The target was endoribonuclease YbeY from an Actinomycetes bacterium, a member of an enzyme family involved in ribosomal RNA maturation. Its binding site spanned strands, a helix and nearby loops, with exposed hydrophobic side chains lying among charged ones. Every structure and outcome described here was computed from models of the interface, and none was measured.

Target sequence: MTIEITNKSGELVPTESVRDLLQNSLVELKLNPECEVNLVFVDIEEMTELHIKWMDEGGPTDVLSFPMDMPAAENEAVTLGDIVIAPVVAAQQAVSAGHSIDHEIFILAAHGLLHILGYDHATADEEKVMFALQEDLVEKYQESA

Starting minibinder, 63 residues: SRRYRLYRDAFKRAKRVWKRNGGRLTEEEARRAVRRVSPDAPEDEVEFLAYAIWLVLASLAER

Predicted starting complex, target first:
Amino acid sequence: MTIEITNKSGELVPTESVRDLLQNSLVELKLNPECEVNLVFVDIEEMTELHIKWMDEGGPTDVLSFPMDMPAAENEAVTLGDIVIAPVVAAQQAVSAGHSIDHEIFILAAHGLLHILGYDHATADEEKVMFALQEDLVEKYQESA
Amino acid sequence: SRRYRLYRDAFKRAKRVWKRNGGRLTEEEARRAVRRVSPDAPEDEVEFLAYAIWLVLASLAER
Repeated sequence: MTIEITNKSGELVPTESVRDLLQNSLVELKLNPECEVNLVFVDIEEMTELHIKWMDEGGPTDVLSFPMDMPAAENEAVTLGDIVIAPVVAAQQAVSAGHSIDHEIFILAAHGLLHILGYDHATADEEKVMFALQEDLVEKYQESA
Repeated sequence: SRRYRLYRDAFKRAKRVWKRNGGRLTEEEARRAVRRVSPDAPEDEVEFLAYAIWLVLASLAER
């Protein structure tokens, strides 16, 4: 398995569905399905410590990502990066967004994947492109599931 | 950015240690990997890179 997911959070999370989403997303994005992505679900204390240390910002956040390599050719398999998600924060955001916790986790996983691939949302134009793509990836996965 | 490049390079070193140890890694081993990539890095930078790397790699071993 090239999508490695571990749940340290103490919460119930849809690990197999998230793995399938990420695998489908690699195919949709024309990446070698043997590319590696590591995803860890963490508790709020672990996320808070990462957020402070990595971003110099207080409090927890929903997702952090750590880009690594990009393939030089379409058929090259590399380690794309690491994604860390706090499902407790995702649950809070799902209430605000008016959708399920699982759906919010799918959005965050797709978001983390796109970030490790070099997409950004620092400007309104970049945000529009990135969010449209992450919505498309989640929708296509859910249609195929 | 410099921080993501340090993470990438230190992660690769730490992953070799992790594999050699049969899927295990200590936080101290992660710190050593960071120092080998960036010997002059401030201690707080070593600590946050090592924590993030250790959290990910040690989590893989717990499956």

The binder met the site with two helices. Its first helix lay against target Trp54 and the stretch from Phe66 to Asp69, while its third ran from the target helix carrying Leu50 to the strand residues Val40 and Thr6. Each variant was made by swapping binder residues in the working design, meaning the best design up to that point.

Phe11Leu with Arg63Tyr was predicted to be very harmful. Binder Phe11 had rested against target Met68 and Asp82, and binder Arg63 had formed a salt bridge with target Glu4. Leucine offers less surface than phenylalanine and tyrosine has no positive charge, so either could have been responsible. The variant could not be placed reliably on the target, which left its new contacts unknown.

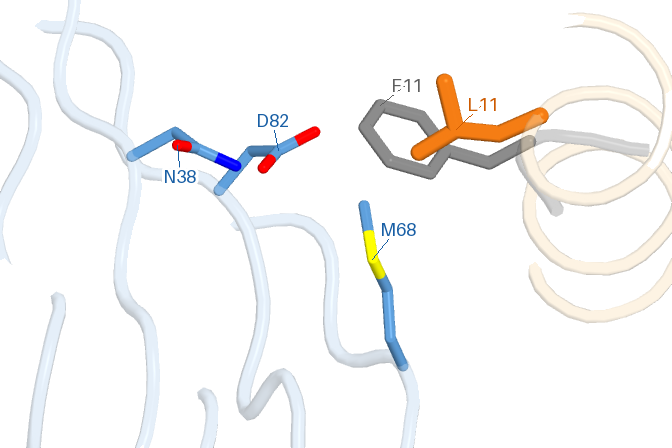
Phe11Leu is shown with the old side chain in gray, the new one in orange, and target Asn38, Met68 and Asp82 in blue. Only one of the repeated predictions is pictured each time, with dashes for its possible hydrogen bonds; the text goes by what most predictions agree on, which may be fewer bonds.

Tyr4Arg with Lys15Leu ranked far lower than the starting design. The ring of binder Tyr4 had touched target Trp54, Phe66 and Pro67, while binder Lys15 had paired with target Glu36. No dependable complex emerged. Putting a charge into a hydrophobic patch and removing one from a salt bridge were both plausible costs.

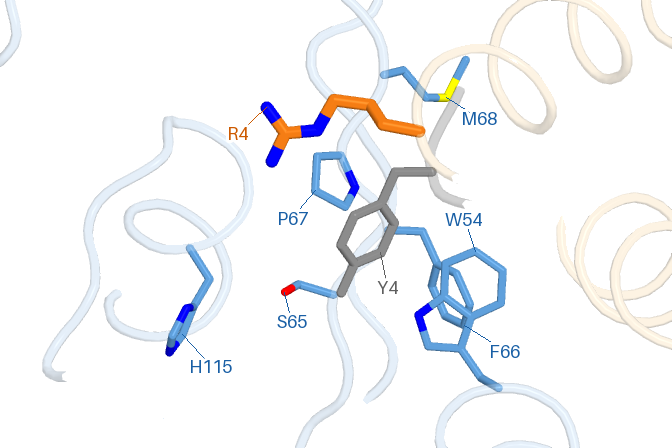
Tyr4Arg is shown near target Trp54, Phe66, Pro67 and Met68.

The calculation strongly disfavored Phe11Val with Leu55Phe. Binder Leu55, on the third helix, had fitted among target Lys8, Val42, Glu46 and Leu50. A rigid ring may have crowded that space, and a short valine at binder position 11 may have failed to reach target Met68. The binding geometry was too uncertain to confirm either idea.

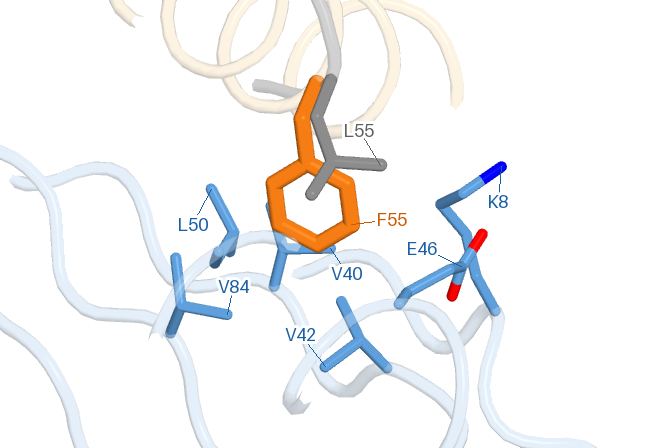
Leu55Phe is overlaid on the earlier design's pose, among target Lys8, Val42, Glu46 and Leu50.

Phe11Tyr with Leu49Ile was predicted to be harmless, ranking about level with the starting design. Binder Tyr11 kept the ring's contacts with target Met68 and Asp82 and added a hydrogen bond to target Asn38. Binder Ile49 leaned on target Trp54, as the leucine had. A new hydrogen bond need not bring a net gain, since its partners must first give up bonds to water. The starting sequence remained the working design.

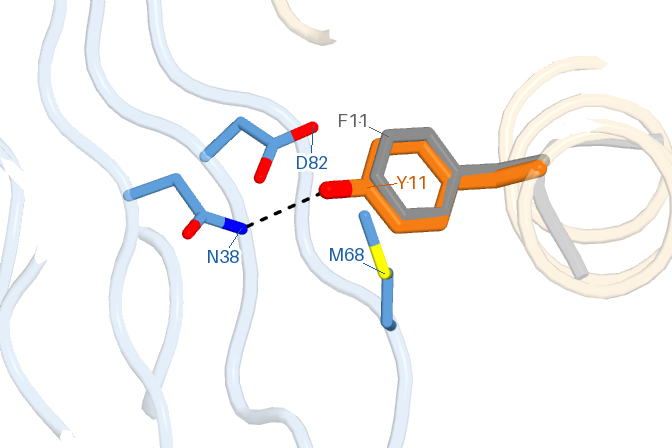
Phe11Tyr is shown beside target Asn38, Met68 and Asp82.

Lys12Tyr with Ser59Ala gave a better predicted binder. Binder Lys12 had formed a salt bridge with target Asp69, whereas the tyrosine hydrogen-bonded to that residue and lay against target Met68, Asp69 and Thr79. Binder Ala59 kept the serine's backbone hydrogen bond to target Thr6 and its contacts with target Thr6, Lys8 and Val40. Binder Arg63 also gained packing against target Glu4. Broader coverage of the loops or the removal of a hydroxyl from a snug spot could have helped. Both swaps entered the working design.

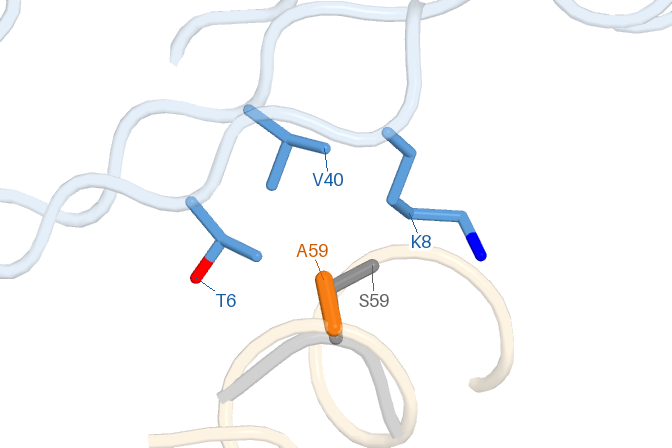
Ser59Ala is shown against target Thr6, Lys8 and Val40.

Phe48Trp with Ala59Leu ranked far below this new working design and had no trustworthy placement. Binder Phe48 had touched target Lys53, and binder Ala59 had sat close enough to target Thr6 for a backbone hydrogen bond. Both swaps added bulk, and leucine at such a close approach may have pushed the helix away from the strands.

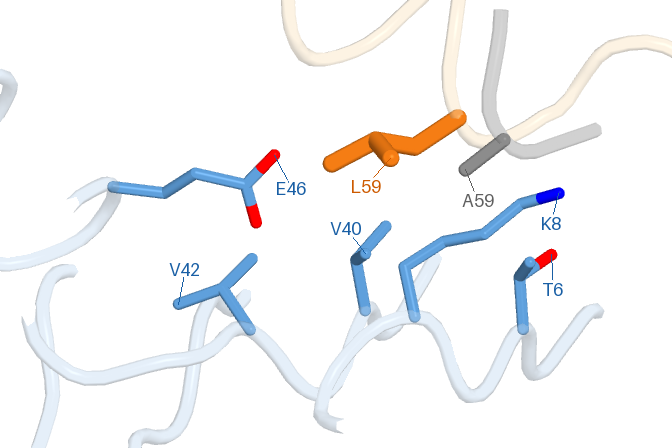
Ala59Leu is shown with target Thr6, Lys8, Val40, Val42 and Glu46.

Ala52Arg with Val56Leu was a much poorer predicted binder. These positions lay one turn apart on the binder's third helix, with Ala52 against target Phe66 and Val56 against target Val40 and Asp82. The new contacts could not be established, but a long charged side chain and an enlarged hydrophobic one may have overfilled the middle of the interface.

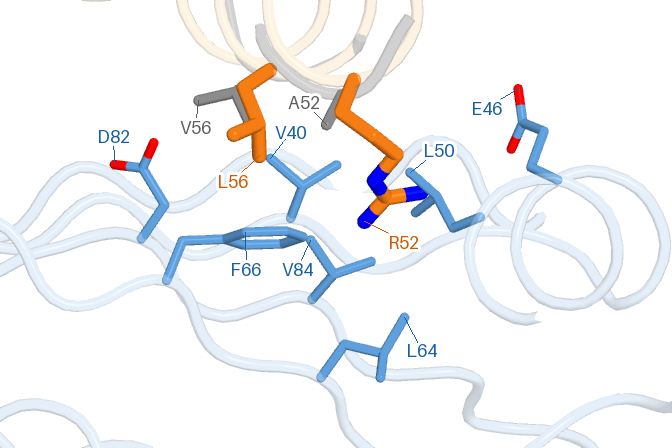
Ala52Arg and Val56Leu are overlaid on the earlier design's pose, near target Val40, Phe66 and Asp82.

Tyr51Asp with Leu60Phe was strongly disfavored, and its position on the target was uncertain. Binder Tyr51 had covered target Glu49, Leu50 and Lys53, while binder Leu60 had met target Glu4 and Asn38. Aspartate removed the ring and would have brought a negative charge near target Glu49. The phenylalanine may also have fitted poorly against the strands.

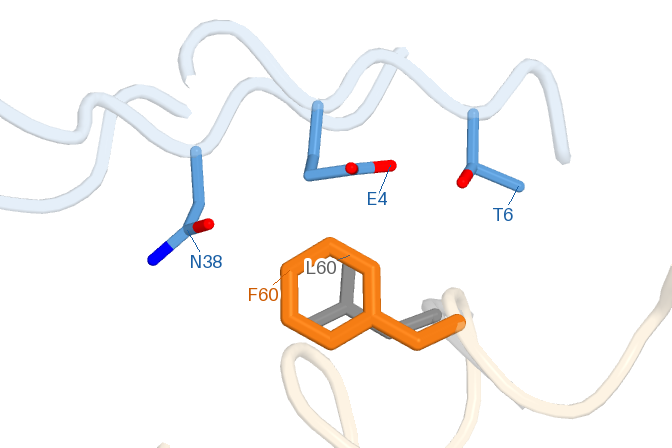
Leu60Phe is shown near target Glu4, Thr6 and Asn38.

Glu47Val with Ala52Glu was predicted to be very harmful. Binder Glu47 had only grazed target Lys53, whereas binder Ala52 had sat directly on target Phe66. Burying a carboxylate against an aromatic ring is costly, which made position 52 the likelier cause. That remained an inference, because the swaps came together and yielded no reliable complex.

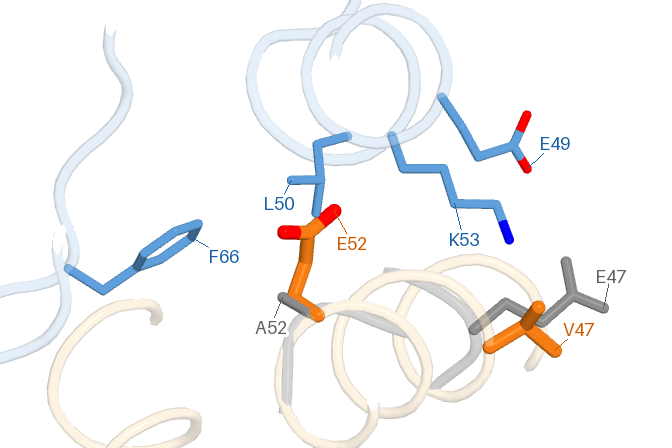
Ala52Glu and Glu47Val are shown with target Glu49, Leu50, Lys53 and Phe66.

Ala52Leu with Ala59Ser ranked lower than the working design. Binder Leu52 still touched target Phe66, but binder Ser59 lacked the backbone hydrogen bond to target Thr6 and the contact with target Val40. Elsewhere, binder Tyr12, Tyr51 and Leu55 lost their respective contacts with target Met68, Glu49 and Val42. In exchange, binder Tyr4 and Tyr51 hydrogen-bonded to target Trp54 and Glu46, and binder Val56 reached target Asn38. Serine had supported the backbone bond in the starting design, so the larger residue at position 52 may have shifted the binder.

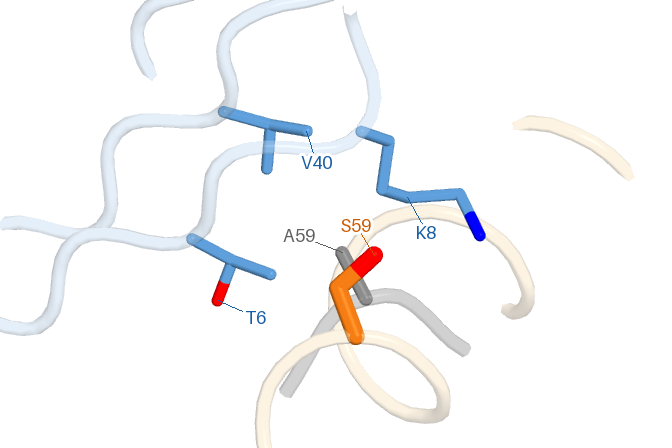
Ala59Ser is shown beside target Thr6, Lys8 and Val40.

Arg8Phe with Lys15Asn made a far poorer predicted binder, with no clear binding arrangement. Binder Arg8 had lain along target Met68 and formed a salt bridge with target Asp69, and binder Lys15 had paired with target Glu36. Neither replacement carried a charge, so the first helix probably lost some of its attraction to this acidic surface.

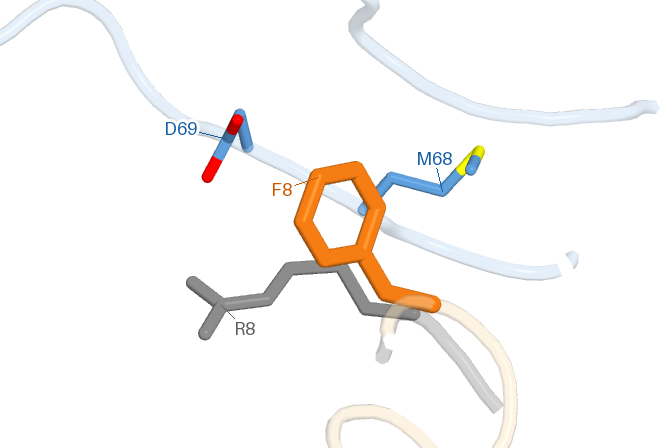
Arg8Phe is shown next to target Met68 and Asp69.

Tyr4Asn with Tyr51Phe was predicted to be harmless but brought no gain. Binder Asn4 kept the tyrosine's contact with target Pro67 but not with Trp54, and binder Phe51 stayed on target Glu49 and Leu50 while losing Lys53. Binder Leu49 also left target Trp54, and binder Arg8 gained packing against target Asp69. The ring at position 4 and the hydroxyl at position 51 thus seemed dispensable, at least together. Neither swap was kept from this variant.

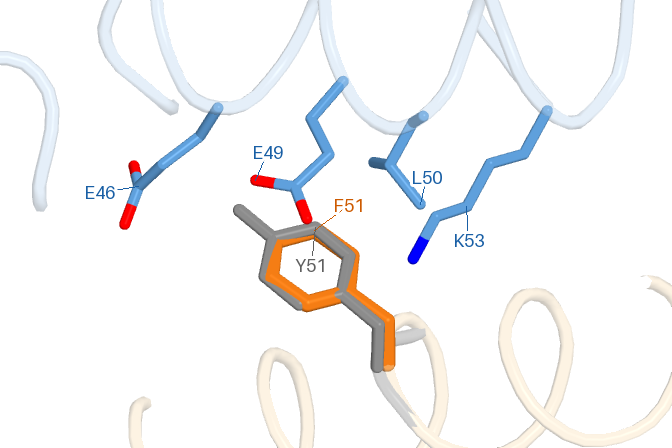
Tyr51Phe is shown with target Glu46, Glu49, Leu50 and Lys53.

The calculation strongly disfavored Arg3Leu with Arg8Leu. Binder Arg3 had rested on target Trp54 and hydrogen-bonded to its backbone, while binder Arg8 had engaged target Met68 and Asp69. Leucine can mimic the hydrocarbon stem of arginine but not its charged tip. Although the modelled complex was unreliable, this second setback involving Arg8 suggested that its salt bridge mattered.

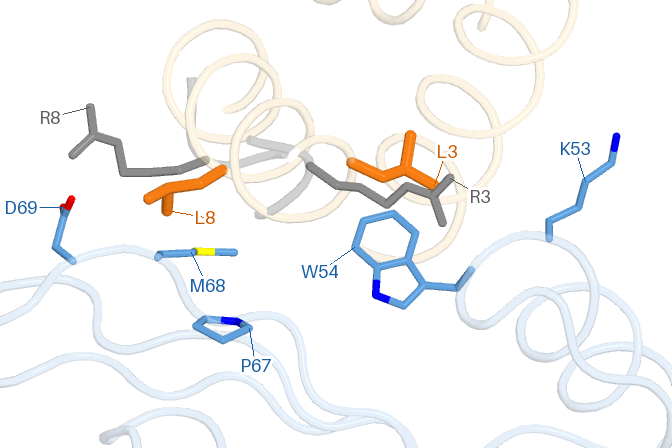
Arg8Leu and Arg3Leu are shown near target Trp54, Met68 and Asp69.

Val56His with Leu60Arg ranked far lower and could not be positioned with confidence. Binder Val56 had contacted target Val40 and Asp82, and binder Leu60 had contacted target Glu4 and Asn38. Although acidic partners lay nearby, the larger polar side chains may have lacked room to pair with them without disturbing the helix.

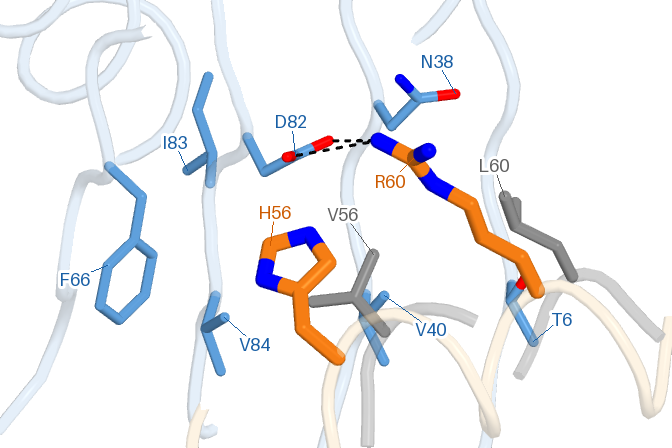
Val56His and Leu60Arg are shown with target Thr6, Asn38, Val40 and Asp82.

Glu47Ser with Ala59Leu was predicted to be very harmful, and the new contacts were unresolved. Binder Glu47 had little contact to lose at target Lys53, while binder Ala59 had nestled against target Thr6, Lys8 and Val40. Leucine at position 59 had now fared badly alongside two different swaps, strengthening the inference that space there was limited.

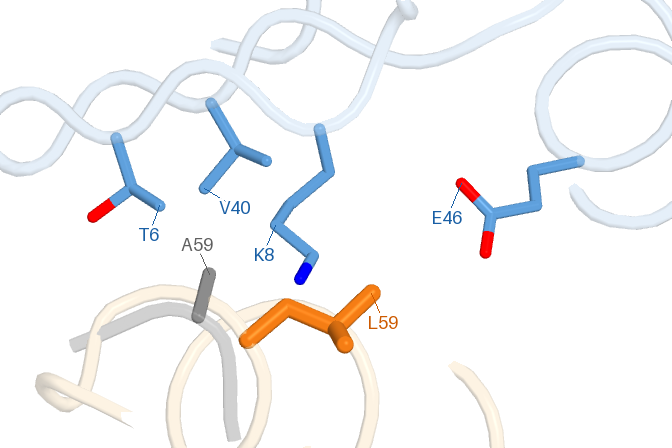
Ala59Leu is shown among target Thr6, Lys8, Val40 and Glu46.

Arg3Ile with Tyr4Asn was favored by the calculation. Binder Ile3 gave up the hydrogen bond to the backbone of target Trp54 but still packed against that residue, and binder Asn4 touched only target Pro67. Farther away, binder Glu62 gained a salt bridge with target Lys8, while binder Tyr12 and Leu49 lost touch with target Thr79 and Trp54, respectively. Isoleucine suits a tryptophan surface, and Tyr4Asn had earlier been part of a neutral pair, which hinted at a role for position 3 without isolating it. Both swaps joined the working design.

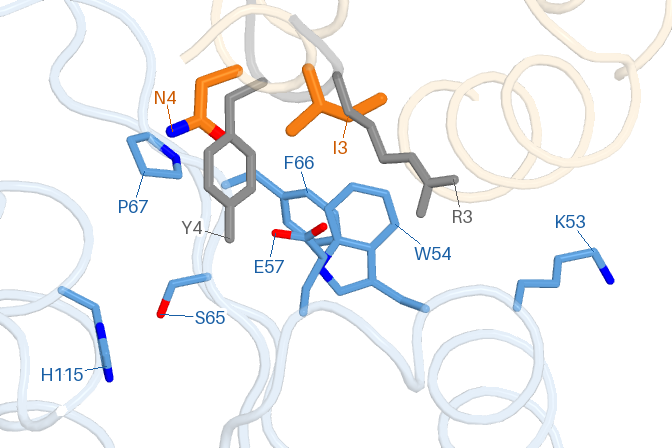
Tyr4Asn and Arg3Ile are shown near target Trp54, Phe66 and Pro67.

Ala52Arg with Arg63Asn was a much poorer predicted binder, with no credible placement. Arginine again replaced the small side chain facing target Phe66, and asparagine could not maintain the salt bridge from binder position 63 to target Glu4. Both positions had been altered in earlier strongly disfavored variants, so either could have contributed.

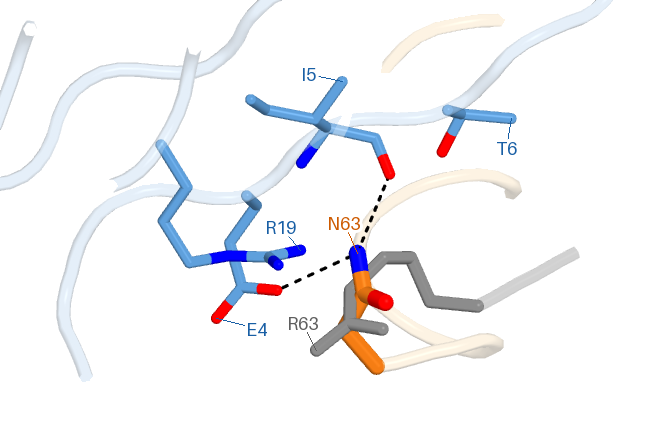
Arg63Asn is shown with target Glu4, Ile5, Thr6 and Arg19.

Phe11Arg with Lys15Glu was predicted to be helpful. In the working design, binder Phe11 touched target Met68, and arginine kept that contact while adding a salt bridge to target Asp82. Its long stem and charged tip plausibly suited this mixed surface, offering reach that leucine and valine lacked and a charge that tyrosine lacked. By then binder position 15 had no consistent target contact as either lysine or glutamate, so contacts could not explain any part it played. Both swaps were kept.

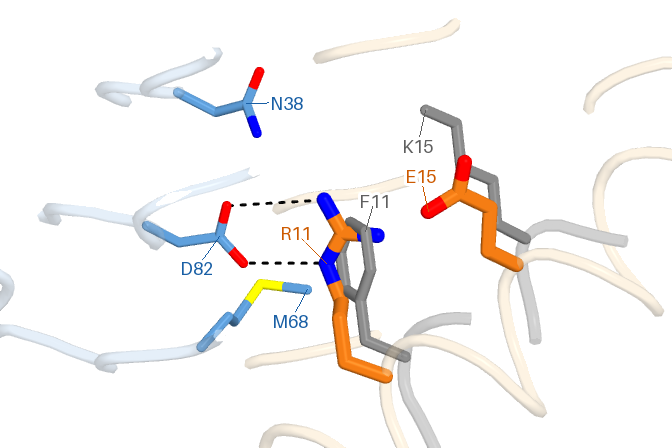
Phe11Arg and Lys15Glu are shown with target Asn38, Met68 and Asp82.

That variant was the best overall. It carried Arg3Ile, Tyr4Asn, Phe11Arg, Lys12Tyr, Lys15Glu and Ser59Ala, ranked far higher than the starting design, and had a confidently predicted interface.

Final sequence: SRINRLYRDARYRAERVWKRNGGRLTEEEARRAVRRVSPDAPEDEVEFLAYAIWLVLAALAER

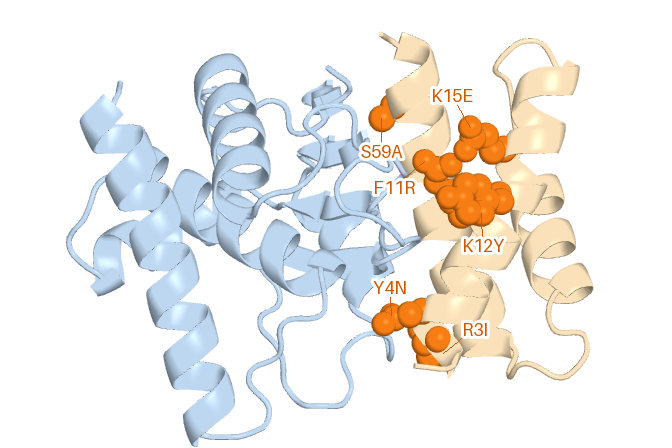
The whole final complex is shown with the target in pale blue, the binder in pale orange, and side chains that differ from the start as orange spheres.

On the binder's first helix, the predictions favored side chains that combined packing with a polar bond to an acidic partner. Binder Tyr7, Arg8, Arg11 and Tyr12 surrounded target Met68, with Tyr7 and Arg11 bonding to target Asp82, and Arg8 and Tyr12 to target Asp69, although Tyr7 itself was never varied. A hydrophobic Ile3 on target Trp54 was favored together with a modest Asn4 beside target Pro67.

On the third helix, the predictions favored a close, largely nonpolar fit. That meant alanine at binder position 52 against target Phe66 and at position 59 against target Thr6 and Val40, with rings retained at binder positions 48 and 51 and aliphatic side chains at 55, 56 and 60. Charge fitted at the end of the chain, where binder Glu62 and Arg63 met target Lys8 and Glu4.

Because swaps always came in pairs, the warnings were firmest where they recurred. The calculation disfavored variants with bulk or charge at binder position 52, leucine at 59, larger residues at 56, shorter aliphatic residues at 11, or the loss of arginine at 8 or 63.